The target is a DUF5753 domain-containing protein from Streptosporangiaceae, or possibly one domain of it: MGDLHPHDQNAPIIAAVERWQRDRVGVLEAAGIVLTTEGPFEALGMDPVHILRLEKPPLEIDVAIFRGGILDVTQVNRDDLSLDQKGAQVSSADELAAALDRIADC

The starting design is a 63-residue minibinder: SSEERLRRLGRIAIINPEALEVWRALKTFLAQLKYAGVPVSEEEPLEIIDIGAEEIMYLIANQ

Computed backbone of the complex, before any changes:
């Protein structure tokens, strides 16, 4: 939790995640997507991480959200046993919402 | 690279849900090291992956 880069702080990003979740619950439910959240997870001297999990069989997606708006996205397809990983970085609530919409294909 | 090794391990872990959860925890820990600015050697992520791989292989072998 430092006060560094103007957009490095996770608190506004986490609040934006919660708002996105509230705003999208109906759309996600209609699309058959189950959303759960985990965290924050704190480890020895490291910044906490928050995880969103989106499940729509056969897809399982996790979005790990780190300091500075870094997103680490993993997508698993259980039917073909494929795994894809990619990263992104967001610097605002609007960018976060757009990134999450893209991940959720909303 | 450690990213390539981690990805290959994930493709092994995916066949067993418990092994995949171990893999996800491993990935998250490694990402925390990378993004939290903790200085680590190039070898340390590989060593951490190898430790996680032992657990993953155990779970798969005993499924």

The site is a face of target strands and adjoining loops, mixing hydrophobic residues (Met46, Val49, Phe66, Val76, Leu83) with charged ones (Arg53, Asp62, Asp72). The binder meets it mainly through helix 2, with help from helix 1. All structures and outcomes here are computed, not measured. Each trial is compared with the current lead, and residues belong to the binder unless marked as the target's.

Are arginine 24 to lysine and alanine 31 to arginine, both in helix 2, together beneficial, detrimental or neutral?

Strongly beneficial, by prediction, and both are kept. Lys24 preserves the salt bridges to target Glu60 and Asp62 and now also packs against Asp62. Arg31 still touches target Phe66 and reaches target Asp72 for a salt bridge that alanine cannot make. That pairing plausibly helps, though neither edit is tested alone.

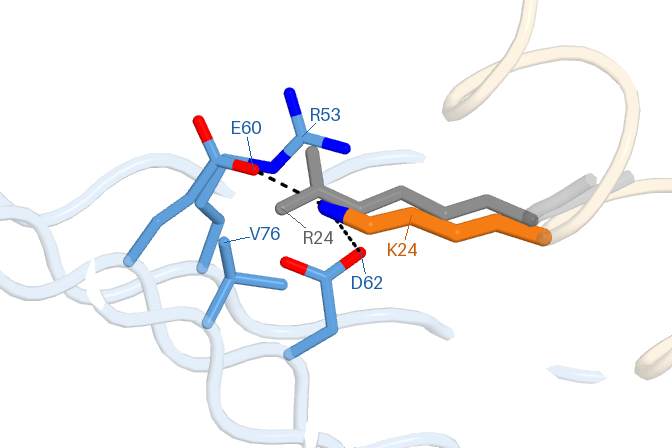
Arginine 24 to lysine, old side chain gray and new orange, with target Arg53, Glu60 and Asp62 in blue. Each close-up shows one of several predicted models, with close polar atoms joined by dashes; the text goes by what most predictions agree on, which may be fewer bonds.

Do proline 17 to leucine and glutamate 21 to threonine, early in helix 2, strengthen the binder's hold?

No, predicted binding gets much weaker. The variant cannot be placed reliably, so its contacts are unknown. Pro17 only grazes target Arg78, but Glu21 forms a salt bridge with target Arg53 that uncharged threonine cannot replace.

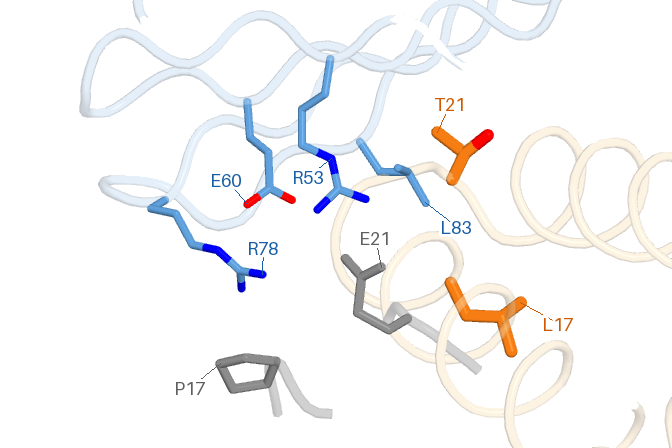
Proline 17 to leucine and glutamate 21 to threonine, overlaid on the lead's pose, with target Arg53 and Arg78.

What is the verdict on arginine 7 to aspartate, in helix 1: tighter, looser or the same binding?

Tighter, as modelled, and the edit carries forward. Arg7 hardly reaches target Gln85, whereas Asp7 hydrogen bonds to it. Lys27 now bonds to that glutamine too, and Arg11 to the backbone of target Leu83, suggesting a better organized polar network.

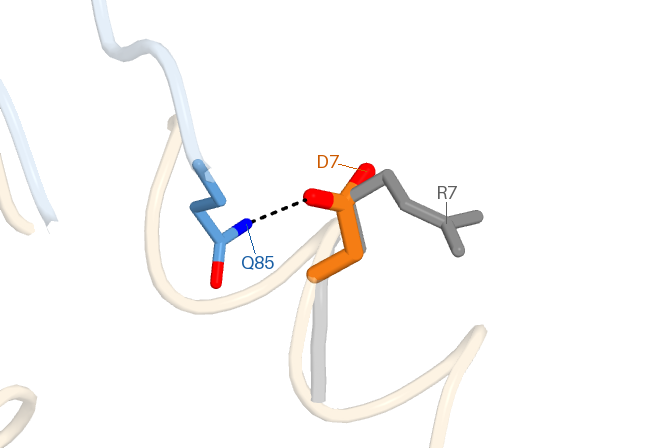
Arginine 7 to aspartate, with target Gln85.

With glycine 10 to tyrosine in helix 1 and tryptophan 23 to methionine in helix 2, is the binder a weaker or stronger partner?

Much weaker, the prediction says. Tyr10 gains packing against target Leu83 and Gln85, but Trp23 already covers them in the current lead, and Met23 makes no lasting contact. Losing the broad indole ring may outweigh what tyrosine adds.

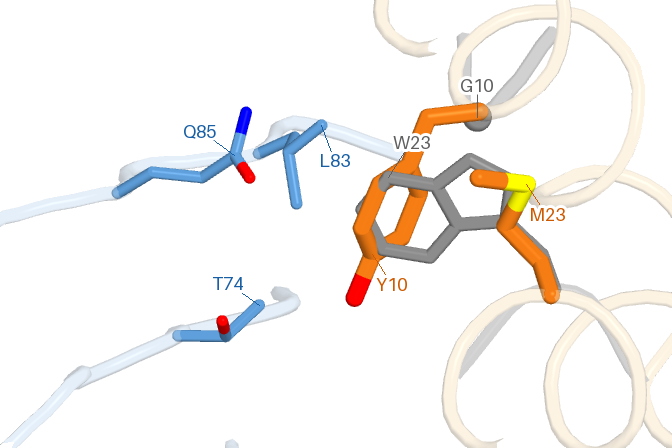
Glycine 10 to tyrosine and tryptophan 23 to methionine, with target Thr74, Leu83 and Gln85.

Which label fits arginine 11 to leucine, in helix 1: beneficial, detrimental or neutral?

Neutral in the model, so Arg11 stays. A hydrogen bond to the backbone of target Leu83 gives way to packing against the same residue, apparently an even trade.

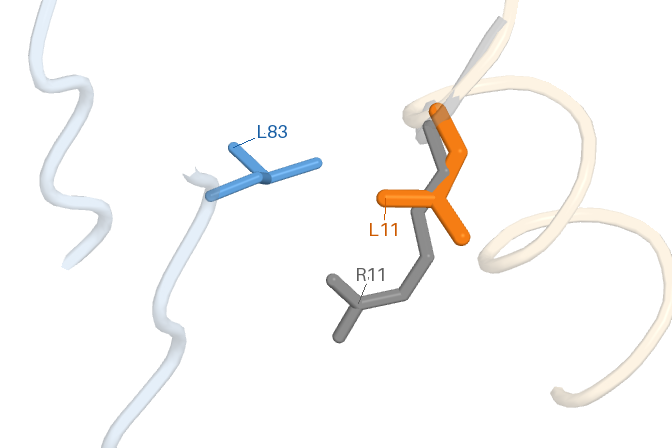
Arginine 11 to leucine, with target Leu83.

Do lysine 24 to glycine and phenylalanine 29 to tryptophan, in helix 2, improve the grip?

No, computed binding falls sharply. Gly24 gives up the salt bridges to target Glu60 and Asp62, and Glu21 loses its own with target Arg53. Trp29 only brushes target Met46, where Phe29 rests. Glycine also tends to destabilize helices, so several causes are possible.

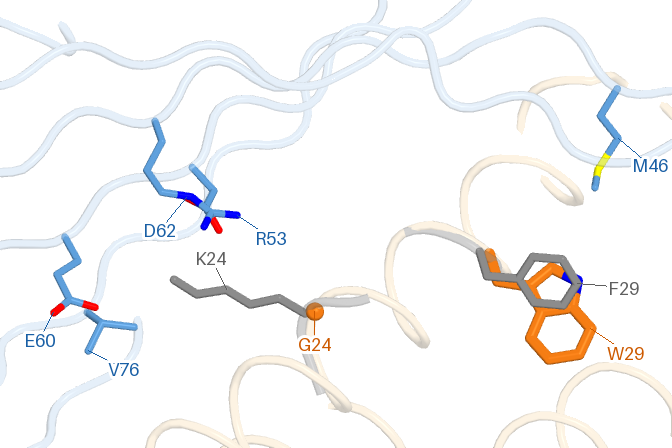
Lysine 24 to glycine and phenylalanine 29 to tryptophan, with target Met46, Glu60 and Asp62.

Is binding tighter, looser or the same with glutamine 32 to valine in helix 2 and valine 38 to phenylalanine in a loop?

Far looser, by prediction. Val32 touches target Met46 and Phe66 but lacks the amide that lets Gln32 hydrogen bond to the target backbone at Phe41 and Asp47. Position 38 contributes little contact with either side chain, making the lost bonds the likelier cause.

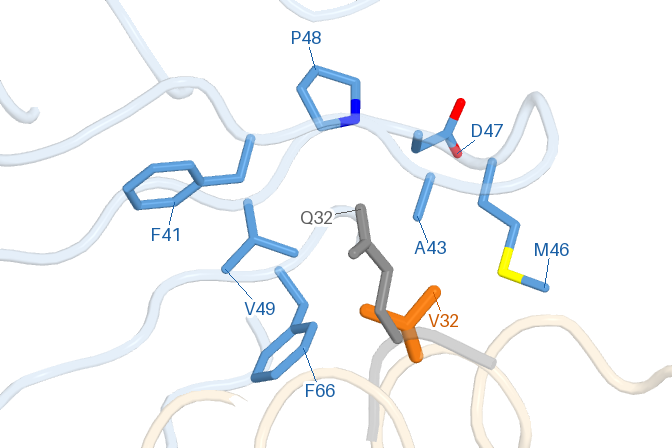
Glutamine 32 to valine, with target Phe41, Met46, Asp47 and Phe66.

Do proline 17 to tryptophan and leucine 20 to aspartate, in helix 2, make a weaker or stronger partner?

A much weaker one is predicted, with no dependable binding geometry. Leu20 lies against target Val76, and burying a charge there would probably be costly, though replacing the proline could also matter.

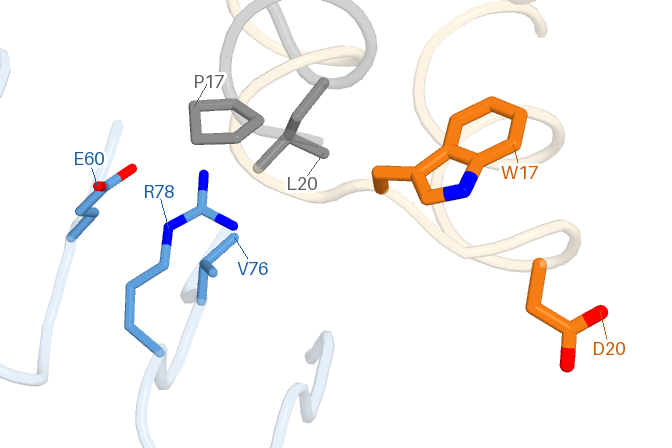
Proline 17 to tryptophan and leucine 20 to aspartate, overlaid on the lead's pose, with target Val76 and Arg78.

Is isoleucine 14 to leucine in helix 1, paired with lysine 24 to arginine, beneficial, detrimental or neutral?

Strongly detrimental, as computed. Leu14 keeps target Val76 and Leu81 and the backbone bond to target Arg78, but loses target Ser82 and Leu83. Arg24 makes the same contacts as Lys24. This hints that isoleucine's branching fits better, although arginine may share the blame.

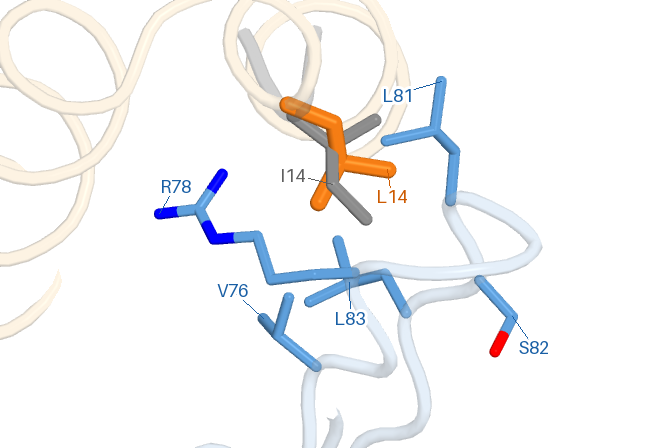
Isoleucine 14 to leucine, with target Val76, Leu81, Ser82 and Leu83.

Does threonine 28 to tyrosine, midway along helix 2, strengthen the hold?

No, predicted binding stays roughly where it was, and Thr28 remains. Tyrosine trades contact with target Val49 for packing against target Ile51 and Ala64 and a hydrogen bond to target Asp62. The ring seems to fit without adding a net benefit.

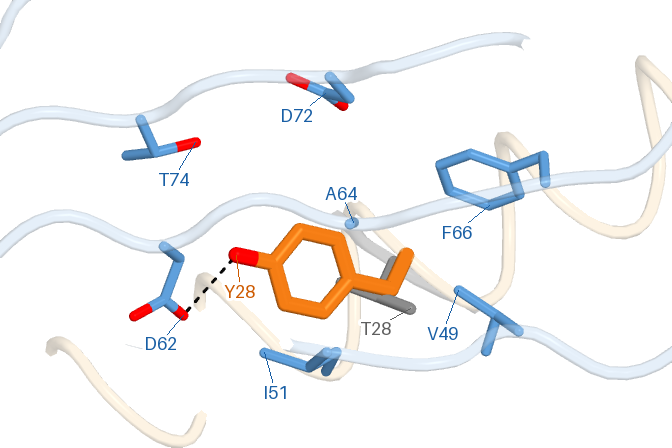
Threonine 28 to tyrosine, with target Val49, Ile51, Asp62 and Ala64.

Do leucine 20 to tyrosine and tyrosine 35 to leucine, toward opposite ends of helix 2, give tighter, looser or the same binding?

Tighter in the model, and both join the current lead. Tyr20 retains leucine's contact with target Val76, adds target Thr74 and hydrogen bonds to target Asp62, a sensible match for a greasy patch beside an acid. Leu35 keeps the packing against target Phe66 and Ile70 and adds a backbone bond to target Arg67. This trial cannot divide the credit.

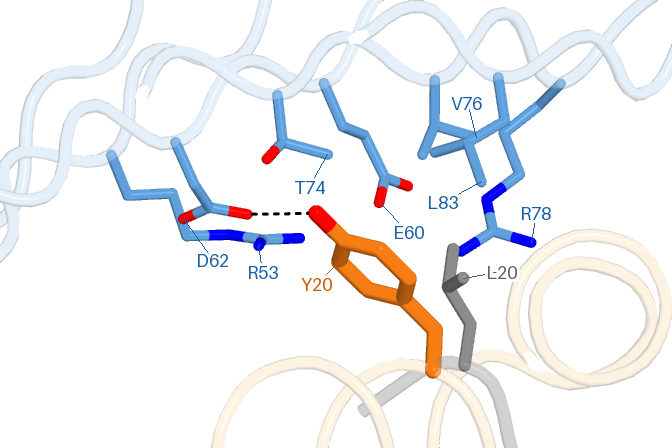
Leucine 20 to tyrosine, with target Asp62, Thr74 and Val76.

Is the glutamine 32 to tryptophan variant a weaker or stronger partner?

Weaker, it appears from the prediction. Trp32 covers more of the target loop and still bonds to the backbone of target Asp47, but the bond to target Phe41 goes. Lys24 also leaves target Ile51, and Phe29 leaves target Met46, so the bulky ring may disturb the surrounding fit.

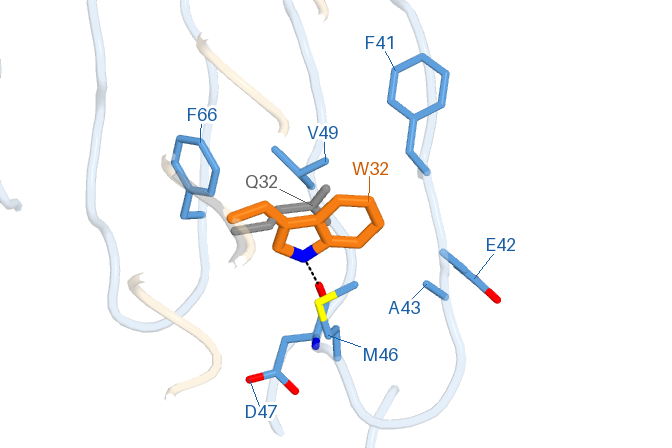
Glutamine 32 to tryptophan, with target Phe41, Met46 and Asp47.

Should alanine 36 to tyrosine, late in helix 2, be called beneficial, detrimental or neutral?

Neutral, by prediction, so Ala36 stays. Tyr36 keeps target Met46, reaches target Arg67 and hydrogen bonds to target Asp47. However, Phe29 and Leu33 lose target Met46, and Gln32 loses its bond to target Phe41. The gains and losses seem to cancel.

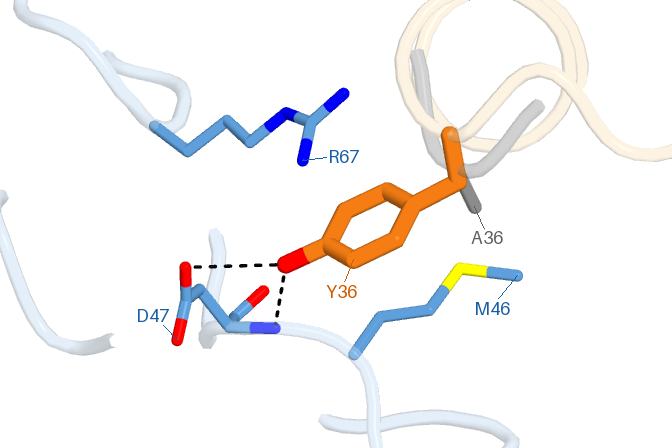
Alanine 36 to tyrosine, with target Met46, Asp47 and Arg67.

Do proline 17 to tyrosine and lysine 27 to serine, in helix 2, help the binder hold on?

No, binding is expected to be far weaker, and the variant has no trustworthy placement. Serine is probably too short for Lys27's hydrogen bonds to target Thr74 and Gln85. Pro17 scarcely meets the target, but may help shape the start of its helix.

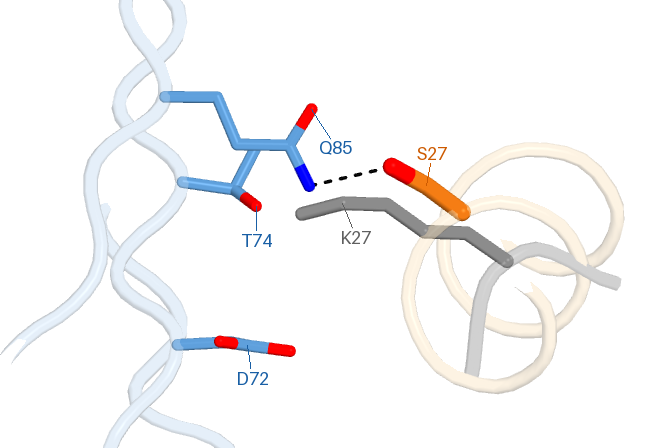
Lysine 27 to serine, with target Asp72, Thr74 and Gln85.

What about proline 17 to glutamate with leucine 35 to alanine: tighter, looser or the same?

Much looser, as modelled. Glu17 brings a negative charge near target Glu60, while Ala35 loses leucine's contacts with target Phe66, Arg67 and Ile70. Repulsion and lost packing could both contribute.

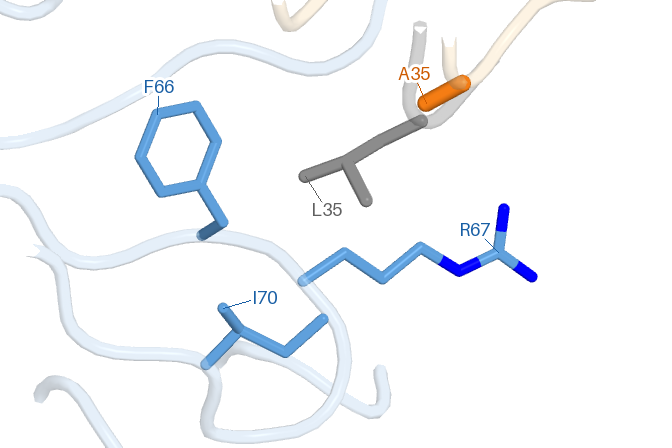
Leucine 35 to alanine, with target Phe66, Arg67 and Ile70.

Does aspartate 7 to asparagine yield a weaker or stronger partner?

Neither, by prediction, and Asp7 is retained. Asn7 also hydrogen bonds to target Gln85, suggesting that the bond matters more than the charge. Arg11 loses its bond to target Leu83 at no evident cost.

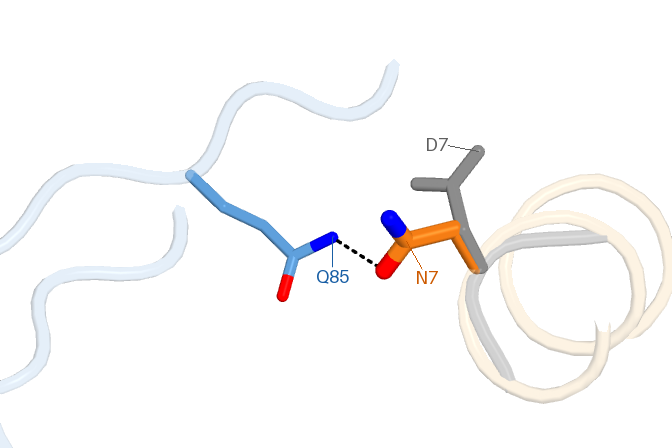
Aspartate 7 to asparagine, with target Gln85.

Are glycine 10 to asparagine and glutamine 32 to isoleucine beneficial, detrimental or neutral?

Severely detrimental in the computation, which finds no convincing bound arrangement. Isoleucine's side chain cannot reproduce Gln32's bonds to the target backbone, and Asn10 adds bulk near target Leu83, but the cause remains uncertain.

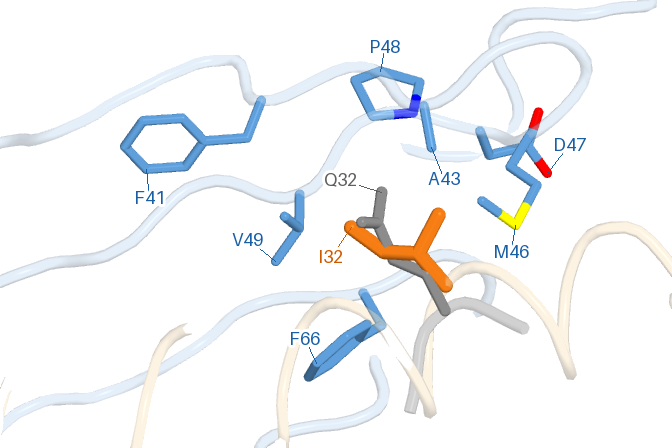
Glutamine 32 to isoleucine, overlaid on the lead's pose, with target Phe41, Met46 and Asp47.

Does leucine 35 to tyrosine strengthen the binder's hold?

No, predicted binding is about level, so Leu35 stays. Both side chains rest against target Phe66 and Ile70, and tyrosine swaps the backbone bond to target Arg67 for a hydrogen bond to target Asp72. Since restoring Tyr35 changes little, Tyr20 probably accounts for the earlier paired gain.

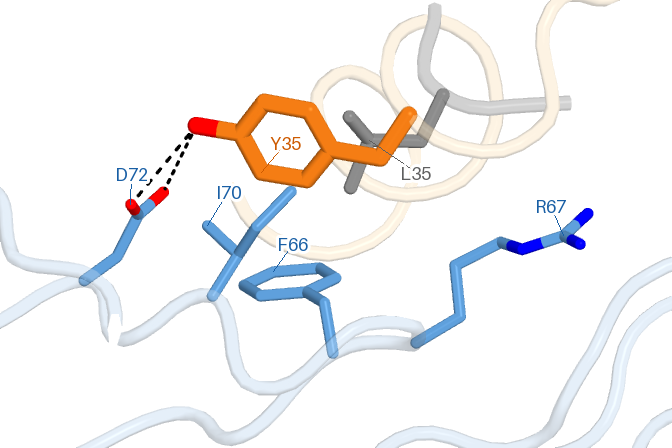
Leucine 35 to tyrosine, with target Phe66, Arg67, Ile70 and Asp72.

The best design overall carries Asp7, Tyr20, Lys24, Arg31 and Leu35, and is predicted to bind far better than the start, with a confidently modelled interface: SSEERLDRLGRIAIINPEAYEVWKALKTFLRQLKLAGVPVSEEEPLEIIDIGAEEIMYLIANQ

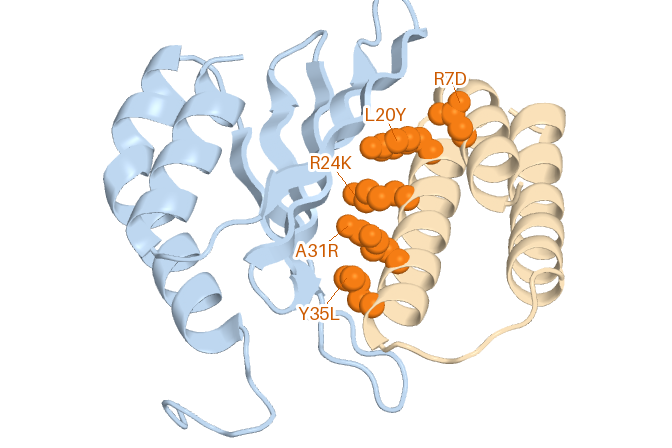
The final complex, target pale blue and binder pale orange, with side chains that differ from the start as orange spheres.

The predictions favor a binder that combines close packing with well-placed polar groups. Ile14, Tyr20 and Trp23 cover the target patch around Thr74, Val76 and Leu83, with tyrosine also bonding to target Asp62. Lys24 and Arg31 supply positive charges for target Asp62 and Asp72, while Glu21 pairs with target Arg53. Target Gln85 suits hydrogen bonds from Lys27 and from aspartate or asparagine at position 7. Position 32 does best with glutamine bonded to the target loop's backbone, and position 35 accepts leucine or tyrosine against target Phe66 and Ile70.

The predictions disfavor hydrophobic replacements for Gln32 and show no gain from tyrosine at 28 or 36. On the less certain evidence of paired edits, they also argue against replacing Gly10, Ile14, Pro17 or Glu21, putting an acid at 20, shrinking Trp23, or cutting positions 24, 27 and 35 down to very small residues.